# A nanobody against a Weissella phosphoesterase

The binder covers a patch of a Weissella phosphoesterase made of β-strands, one close to the C-terminus, with neighbouring loops and a small part of a helix. The surface mixes aliphatic and aromatic side chains with polar groups and accessible backbone. The binder is a 116-residue nanobody (VHH).

All structures and binding outcomes here are computational predictions from a model, not measured in any experiment.

Target sequence, possibly one domain of the protein: MDYLLVSDAHGDIGILRQLFTTYRGKVTAMFYAGDSELLARDAVFNDVQTVGGNMDYDPAFAEDVLYVDDLSRIFMAHGHRYDTNYTLDALLAAGQKRDADFIVTGHTHQLGVEWFGETLVINPGSISAPRGQYRDIGGTYAILTVTETNIEVTFFDRQMNPVPHLSFNWQK

Starting nanobody: QVQLQESGGGLVQAGGSLRLSCAASGNTISNYAVGWYRQAPGKEREFVAGIFYDSTNYADSVKGRFTISRDNAKNTVYLQMNSLKPEDTAVYYCAAERLLVGMEYWGQGTQVTVSS

This is the structural model for those sequences.
Amino acid sequence: MDYLLVSDAHGDIGILRQLFTTYRGKVTAMFYAGDSELLARDAVFNDVQTVGGNMDYDPAFAEDVLYVDDLSRIFMAHGHRYDTNYTLDALLAAGQKRDADFIVTGHTHQLGVEWFGETLVINPGSISAPRGQYRDIGGTYAILTVTETNIEVTFFDRQMNPVPHLSFNWQK
Amino acid sequence: QVQLQESGGGLVQAGGSLRLSCAASGNTISNYAVGWYRQAPGKEREFVAGIFYDSTNYADSVKGRFTISRDNAKNTVYLQMNSLKPEDTAVYYCAAERLLVGMEYWGQGTQVTVSS
């Protein structure tokens, strides 16, 4: 099962349209982890699991999502209400309370992956305003791939090419 | 709080080898993105090599000559530097970053000098 993970576009609706149109019907589910600066009812979010971030003022945005299928329990929140610029503790606690296999977050604009026991926390980075050591890629998104035996996370650039040395693979 | 201490620098002739060590204390860094950076006099600090889980990355100028590795039991990251050139002369810094939170720690640096 493949899951598209995108975050922190900050008004760049063009890239969101391109990504969600390209991957619709080609992945199991699509996720947007907040800070679009758009309206929750914007058609770009059709068939996208979406949360609001700290720069989203439309109250119709969800604060969090729990997505469940046959292989995965995915908890998603932007992170701004969990102090993720300073700690992962509150976000991790919220996801683990829901028995999440995967926690998807944004807010920091920094791509990354980290295991906490059997829970994987993933930030796809900002698609439009990246920060940290990988900011020179010029924006990123991720694909999480889950099988009965394997977990893979690959980061992509805005041209939809895999980023060298940012593909990770683990056995269940 | 993480503290990083570099060691293994020194004076070496061109074509020689050195092994740098970055020992961490205060917390484990096995989940951190760890990198080596260098700064020559009058130049900006530049990326040399990085390791994050099993993924490694190298600057083009050092590919094939330098190898980054990690020993999680010792909480230490290494930079094996072979076929050294005078242009490798710099202060070498270790940095560790917890990517998901953006916390970043730097060592004080170790001098590497390559004579012709």
């Amino acid at each position: 099962m493949d899951y598209l993970l995108v975050s922190d576009a900050h008004g760049d609706i063009g890239i969101l349209r391109q990504l969600f149109t390209t991957y619709r019907g080609k992945v199991t589910a699509m996720f947007y982890a907040g800070d679009s600066e758009l309206l929750a009812r914007d058609a770009v979010f059709n068939d996208v699991q979406t949360v609001g971030g700290n720069m989203d003022y439309d109250p119709a945005f969800a604060e969090d999502v729990l997505y469940v299928d046959d292989l995965s329990r995915i908890f998603m929140a932007h992170g701004h209400r969990y102090d993720t610029n300073y700690t992962l503790d509150a976000l991790l606690a919220a996801g683990q309370k829901r028995d999440a296999d995967f926690i998807v977050t944004g807010h920091t604009h920094q791509l990354g992956v980290e295991w906490f026991g059997e829970t994987l926390v993933i930030n796809p980075g900002s698609i439009s305003a990246p920060r940290g050591q990988y900011r020179d890629i010029g924006g990123t998104y991720a694909i999480l791939t889950v099988t009965e035996t394997n977990i893979e996370v690959t980061f992509f650039d805005r041209q939809m090419n895999p980023v060298p040395h940012l593909s990770f693979n683990w056995q269940k | 709080q993480v503290q990083l201490q570099e060691s293994g620098g020194g004076l070496v002739q061109a074509g020689g080898s050195l092994r740098l060590s970055c020992a961490a204390s205060g917390n484990t860094i096995s989940n951190y993105a760890v990198g080596w950076y260098r700064q020559a006099p009058g130049k900006e600090r530049e990326f040399v090599a990085g390791i994050f889980y099993d993924s490694t990355n190298y600057a083009d100028s050092v590919k094939g000559r330098f190898t980054i590795s990690r020993d999680n039991a010792k909480n230490t990251v290494y930079l094996q530097m072979n076929s050294l050139k005078p242009e490798d002369t710099a202060v070498y810094y270790c940095a560790a970053e917890r990517l998901l939170v953006g916390m970043e720690y730097w060592g004080q640096g170790t001098q590497v000098t390559v004579s012709s």

Numbering runs sequentially along each chain and follows no antibody scheme. Each round makes substitutions in the parent, the best design up to that point, and is compared with it.

## CDR3 and the loop around target Tyr86

Round 1 changes Arg98 to Ser and Val101 to Arg in CDR3, and the model finds the result far less likely to bind. In the parent, Arg98 forms a salt bridge with target Glu114, while Val101 rests against target Tyr86, Thr87 and Leu88. The variant has no reliable docked position, so its contacts cannot be read. Serine cannot keep the ion pair, and arginine brings a charge to a largely nonpolar spot. Either could be responsible, and both are dropped.

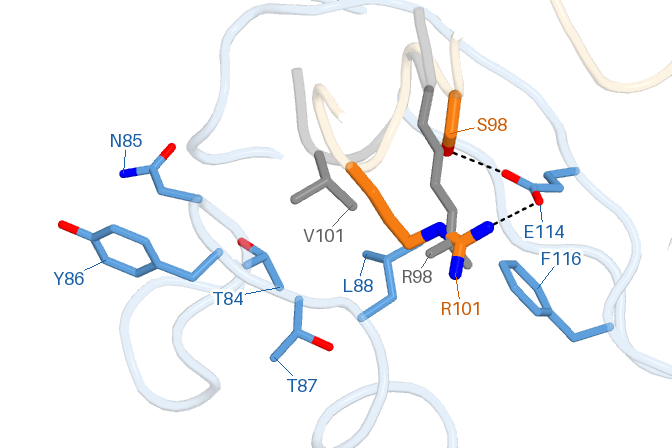
Arg98 to Ser and Val101 to Arg near target Tyr86, Thr87, Leu88 and Glu114, with old side chains in gray, new ones in orange and target residues in blue. These views use one predicted model apiece and draw its polar contacts as dashes; the discussion ignores those that don't recur across predictions.

Round 2, Met103 to Tyr in CDR3, leaves the predicted chance of binding about the same. Methionine only grazes target Tyr86, whereas the new ring packs against it, and binder Glu97 adds a hydrogen bond to the backbone of target Gln133. These extra contacts bring no evident benefit, and Met103 stays.

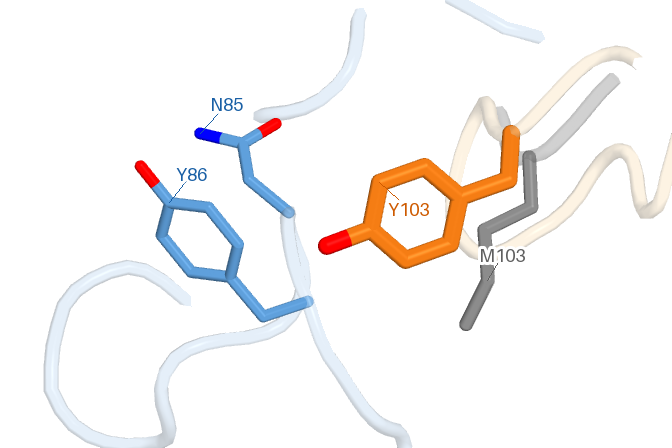
Met103 to Tyr, beside target Asn85 and Tyr86.

## CDR1, CDR2 and the target's strands

In round 3, Ala33 to Leu in CDR1 makes the nanobody more likely to bind, by the model. Alanine has only a glancing contact with target Gln133, while leucine packs against target Phe168, and the pose shifts. Binder Phe47, in the framework, now meets target His165, and binder Phe52 gains packing and a backbone hydrogen bond with target Trp170. In exchange, binder Asn31, Tyr53 and Val101 give up packing on target Glu114, Val113 and Thr87, respectively. The longer nonpolar side chain appears to settle the binder against the target's aromatic C-terminal strand. This design becomes the parent.

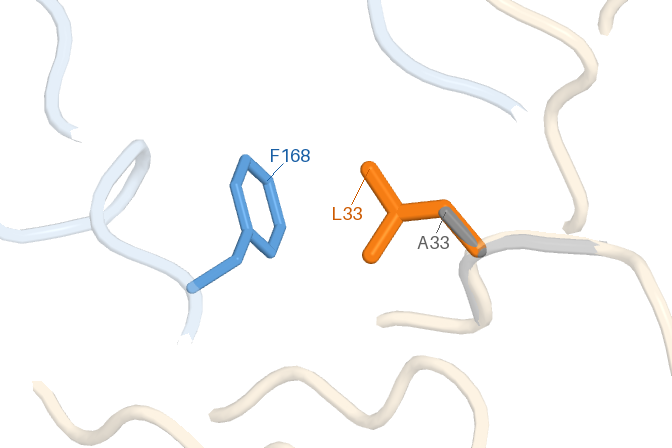
Ala33 to Leu next to target Phe168, with the old binder laid onto the new pose.

Round 4 takes Tyr53 to Gln in CDR2, and binding becomes far less likely in the model. The tyrosine lies against target Trp115, and with glutamine no dependable pose emerges. A flexible amide probably cannot replace the broad face that a ring offers to tryptophan. Tyr53 is kept.

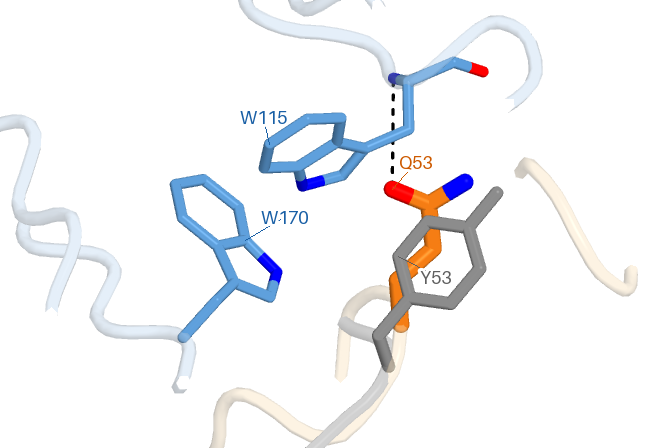
Tyr53 to Gln, with target Trp115 and Trp170.

## CDR3 between target Gln133 and Glu114

Glu97 to Asp, in round 5, gives a design the model considers more likely to bind. The parent's glutamate hydrogen bonds to target Tyr134. Aspartate keeps that bond and also engages target Gln133 through hydrogen bonding and packing. Elsewhere, binder Tyr53 reaches target Trp170 and binder Leu99 reaches target Phe168, while binder Leu100 loses target Asn123. The charge is unchanged, so the shorter side chain may simply fit better beside this polar loop. Asp97 is carried forward.

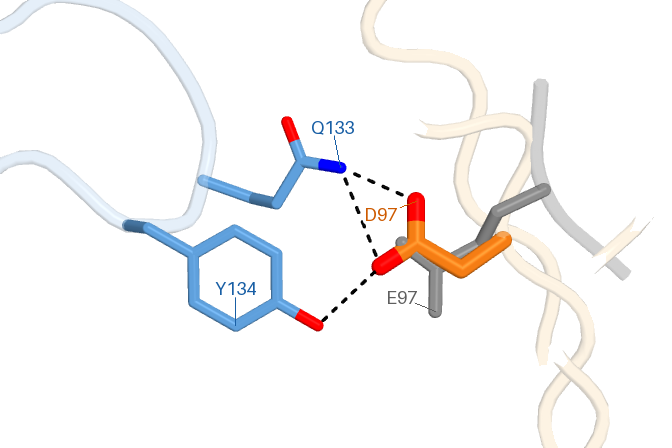
Glu97 to Asp, beside target Gln133 and Tyr134.

Round 6 changes Gly102 to Gln, which the model rates far less likely to bind. Glycine sits at the fringe of target Gln110 and Gln133, and the new side chain packs against Gln110. That added contact does not explain the drop. CDR3 may need glycine's small size or backbone freedom here, and the parent retains it.

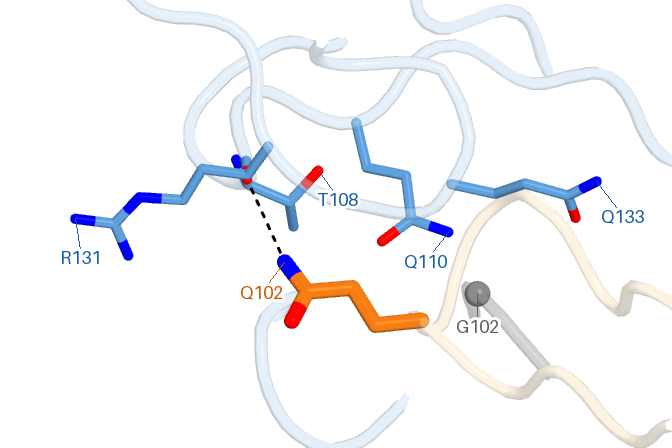
Gly102 to Gln, near target Thr108, Gln110, Arg131 and Gln133.

With Leu100 to Asn in round 7, the predicted likelihood of binding falls sharply. Leucine nestles among target Leu88, Gly112, Val113, Glu114 and Val121, and asparagine holds on to only Leu88 and Gly112. Binder Glu104 picks up target Gln133, but binder Tyr53 loses target Trp170. Although the two side chains are similar in size, an amide is costly to remove from water and probably a poor match for this mostly nonpolar hollow. Leu100 stays.

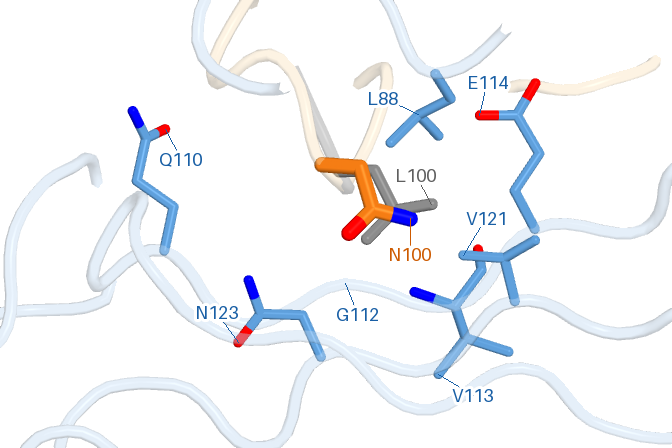
Leu100 to Asn, among target Leu88, Gly112, Val113, Glu114 and Val121.

Round 8 combines Arg98 to His with Leu99 to Met, and by the model the pair is less likely to bind. Arginine's salt bridge to target Glu114 gives way to a faint touch from histidine, which is shorter and mostly uncharged at neutral pH. Methionine keeps leucine's contacts with target Gly112, Tyr134 and Phe168 and adds Val113, while binder Tyr53 loses target Trp170. The missing salt bridge is a plausible cause, though the round does not separate the substitutions. The parent is unchanged.

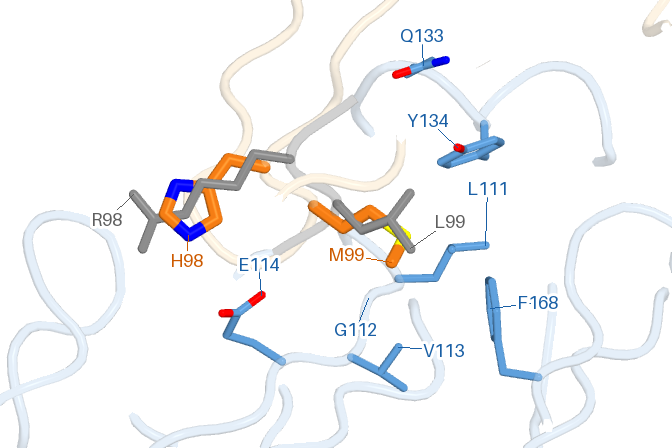
Arg98 to His and Leu99 to Met, with target Gly112, Val113, Glu114, Tyr134 and Phe168.

## CDR1 and CDR2 at target Glu114 and Phe168

Round 9 tries Asn31 to Phe in CDR1, and the modelled chance of binding goes down. In the current parent, asparagine both hydrogen bonds to target Glu114 and packs against it. Phenylalanine hardly reaches that residue and has no side-chain donor for a carboxylate, which likely accounts for the loss. Asn31 remains.

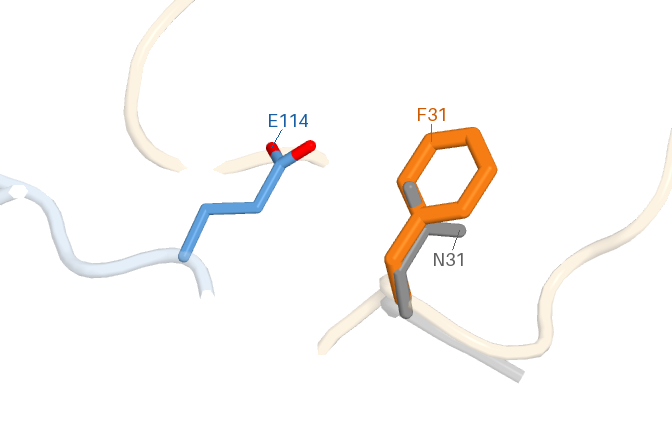
Asn31 to Phe, beside target Glu114.

For round 10, Phe52 to Leu in CDR2, the model reports a nanobody more likely to bind. Leucine gives up the ring's contact with target Val113 but keeps the packing on target Phe168 and Trp170, along with the backbone hydrogen bond to Trp170. Binder Asn57 gains packing on target His165, and binder Leu100 recovers target Asn123. A smaller hydrophobic side chain may let the surrounding loops seat more comfortably. Leu52 joins the parent.

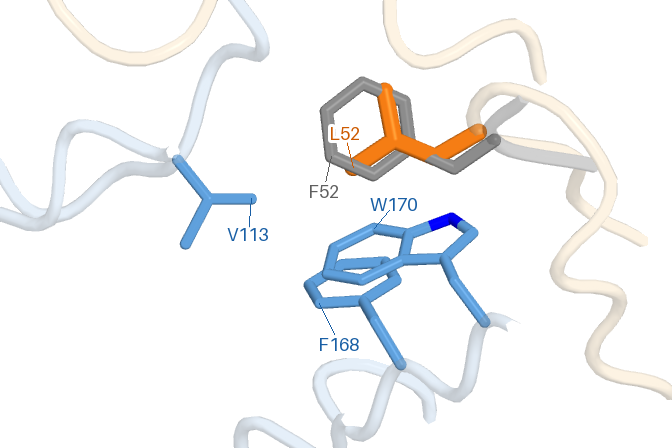
Phe52 to Leu, with target Val113, Phe168 and Trp170.

## The nonpolar contacts of CDR3 and CDR1

Round 11 pairs Leu99 to Met with Val101 to Leu, and together they raise the predicted likelihood of binding. In this parent, Leu99 packs against target Gly112 and Tyr134, and the longer, more flexible methionine extends that to Leu111 and Val113. Val101 by now only brushes target Gln110, whereas leucine reaches target Leu88. Both substitutions add nonpolar contact, so neither can take the credit alone, and both are carried forward. Met99 is evidently acceptable here, which strengthens the suspicion that His98 is the problem in round 8.

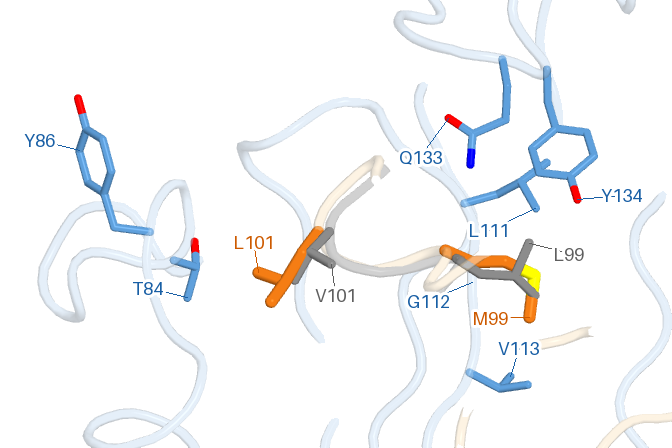
Leu99 to Met and Val101 to Leu, near target Tyr86, Leu111, Gly112, Val113 and Tyr134.

Round 12, Leu33 to Val, leaves the design far less likely to bind according to the model. Leucine packs against target Phe168, and the shorter valine scarcely meets it. Taken with the alanine of round 3, this suggests that position 33 needs reach as well as nonpolar character. Leu33 is retained.

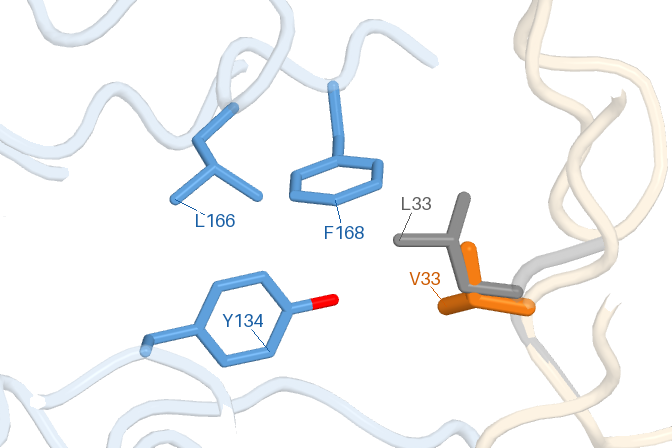
Leu33 to Val, with target Tyr134, Leu166 and Phe168.

## CDR2 along the C-terminal strand

In round 13, Ser55 to Pro, the model judges binding far less likely. Serine lies against target Phe168 and Trp170 and hydrogen bonds to the backbone of target Asn169, while proline makes no consistent contact. Binder Asp54 moves onto target Trp170, and binder Thr56 and Met99 meet target Phe168, but binder Asn57 loses target His165. Proline has neither a hydroxyl nor a backbone NH and restricts the loop's shape, so it probably spoils the fit along the strand. Ser55 stays.

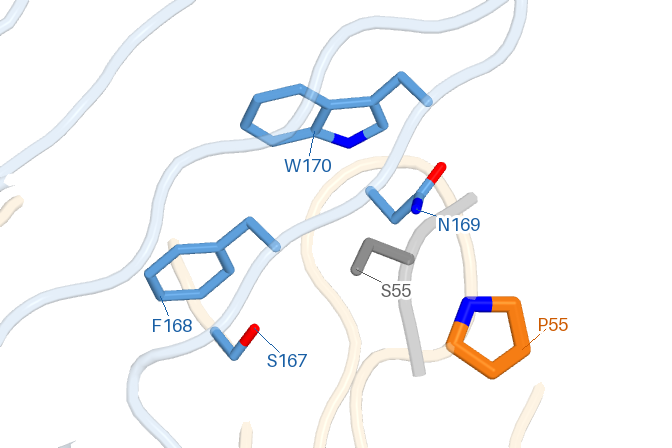
Ser55 to Pro, beside target Ser167, Phe168, Asn169 and Trp170.

## CDR3 at target Gln133 and Leu88

Round 14 changes Asp97 to Gly, and the computed likelihood of binding drops steeply. Aspartate's hydrogen bonds to target Gln133 and Tyr134 disappear, and glycine has no lasting contact of its own. The effect spreads: binder Asn31 loses its hydrogen bond to target Glu114, binder Leu33 leaves target Phe168, and binder Met99 trades target Leu111 for Phe168. Removing the side chain may loosen CDR3 and disturb how the whole binder sits. Asp97 is kept.

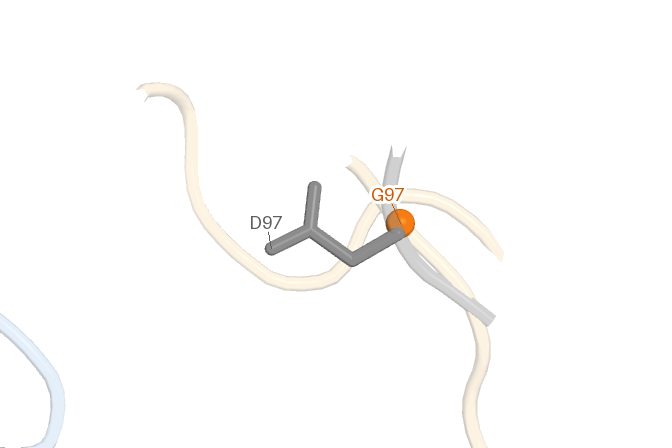
Asp97 to Gly, with the old binder laid onto the new pose and no target residue close enough to be drawn.

After Leu101 to Ile in round 15, the design is about as likely to bind as its parent, by the model. Isoleucine loses leucine's packing on target Leu88 and only skims target Gln110, while binder Met99 gains target Phe168. The Leu88 contact from this position therefore seems dispensable, or its loss is offset. The parent keeps Leu101.

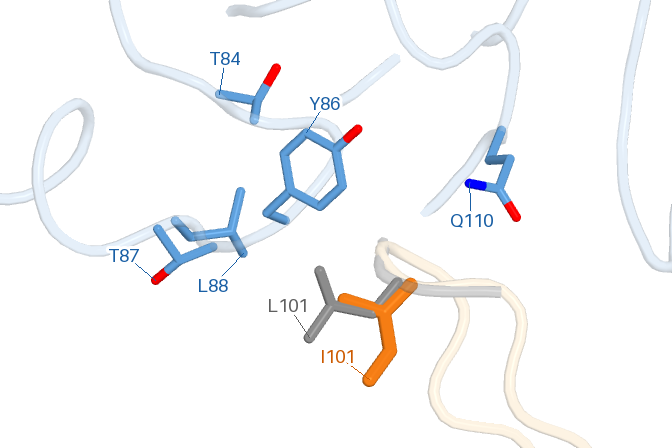
Leu101 to Ile, near target Tyr86, Thr87, Leu88 and Gln110.

Round 16, Asp97 to Asn, makes little difference to the predicted chance of binding. Asparagine loses the hydrogen bonds to target Gln133 and Tyr134 and keeps only a slight touch on Gln133. Neither those bonds nor the negative charge appears essential, then. Since glutamate and glycine both do less well than aspartate, a side chain of about this size may be what matters. Asp97 remains.

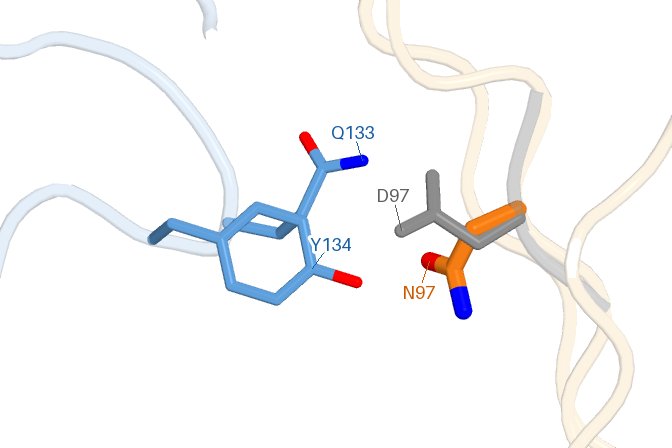
Asp97 to Asn, beside target Gln133 and Tyr134.

## The whole interface

The best design is the one from round 11, carrying Ala33 to Leu, Phe52 to Leu, Glu97 to Asp, Leu99 to Met and Val101 to Leu. The model is confident in its interface and finds it far more likely to bind than the starting nanobody.

Its sequence: QVQLQESGGGLVQAGGSLRLSCAASGNTISNYLVGWYRQAPGKEREFVAGILYDSTNYADSVKGRFTISRDNAKNTVYLQMNSLKPEDTAVYYCAADRMLLGMEYWGQGTQVTVSS

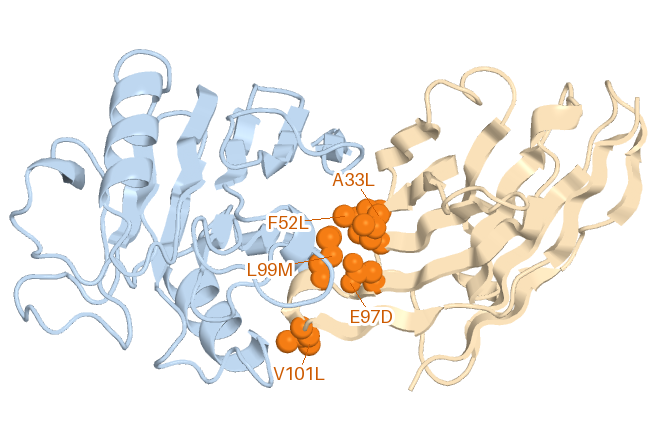
The final complex, with the target in pale blue, the binder in pale orange and side chains that differ from the start as orange spheres.

The predictions favor a binder that covers two nonpolar areas. At the target's aromatic residues, they favor Leu33 long enough to reach Phe168, leucine over phenylalanine at binder position 52, and the ring of binder Tyr53 against Trp115 and Trp170. In the hollow between target Leu88, Gly112 and Val121, they favor binder Leu100, flanked by Met99 and either leucine or isoleucine at 101.

Around these areas, the model prefers polar partners for target Glu114, namely binder Asn31 and probably Arg98, and binder Ser55 against the backbone of target Asn169. Binder position 97 suits aspartate or asparagine, and 102 is best left as glycine on this evidence. The substitutions to avoid are those that shorten binder Leu33, put an amide at 53, 100 or 102, place phenylalanine at 31 or proline at 55, or remove the side chain at 97. Extra contact alone, as at binder positions 102 and 103, does not make predicted binding more likely.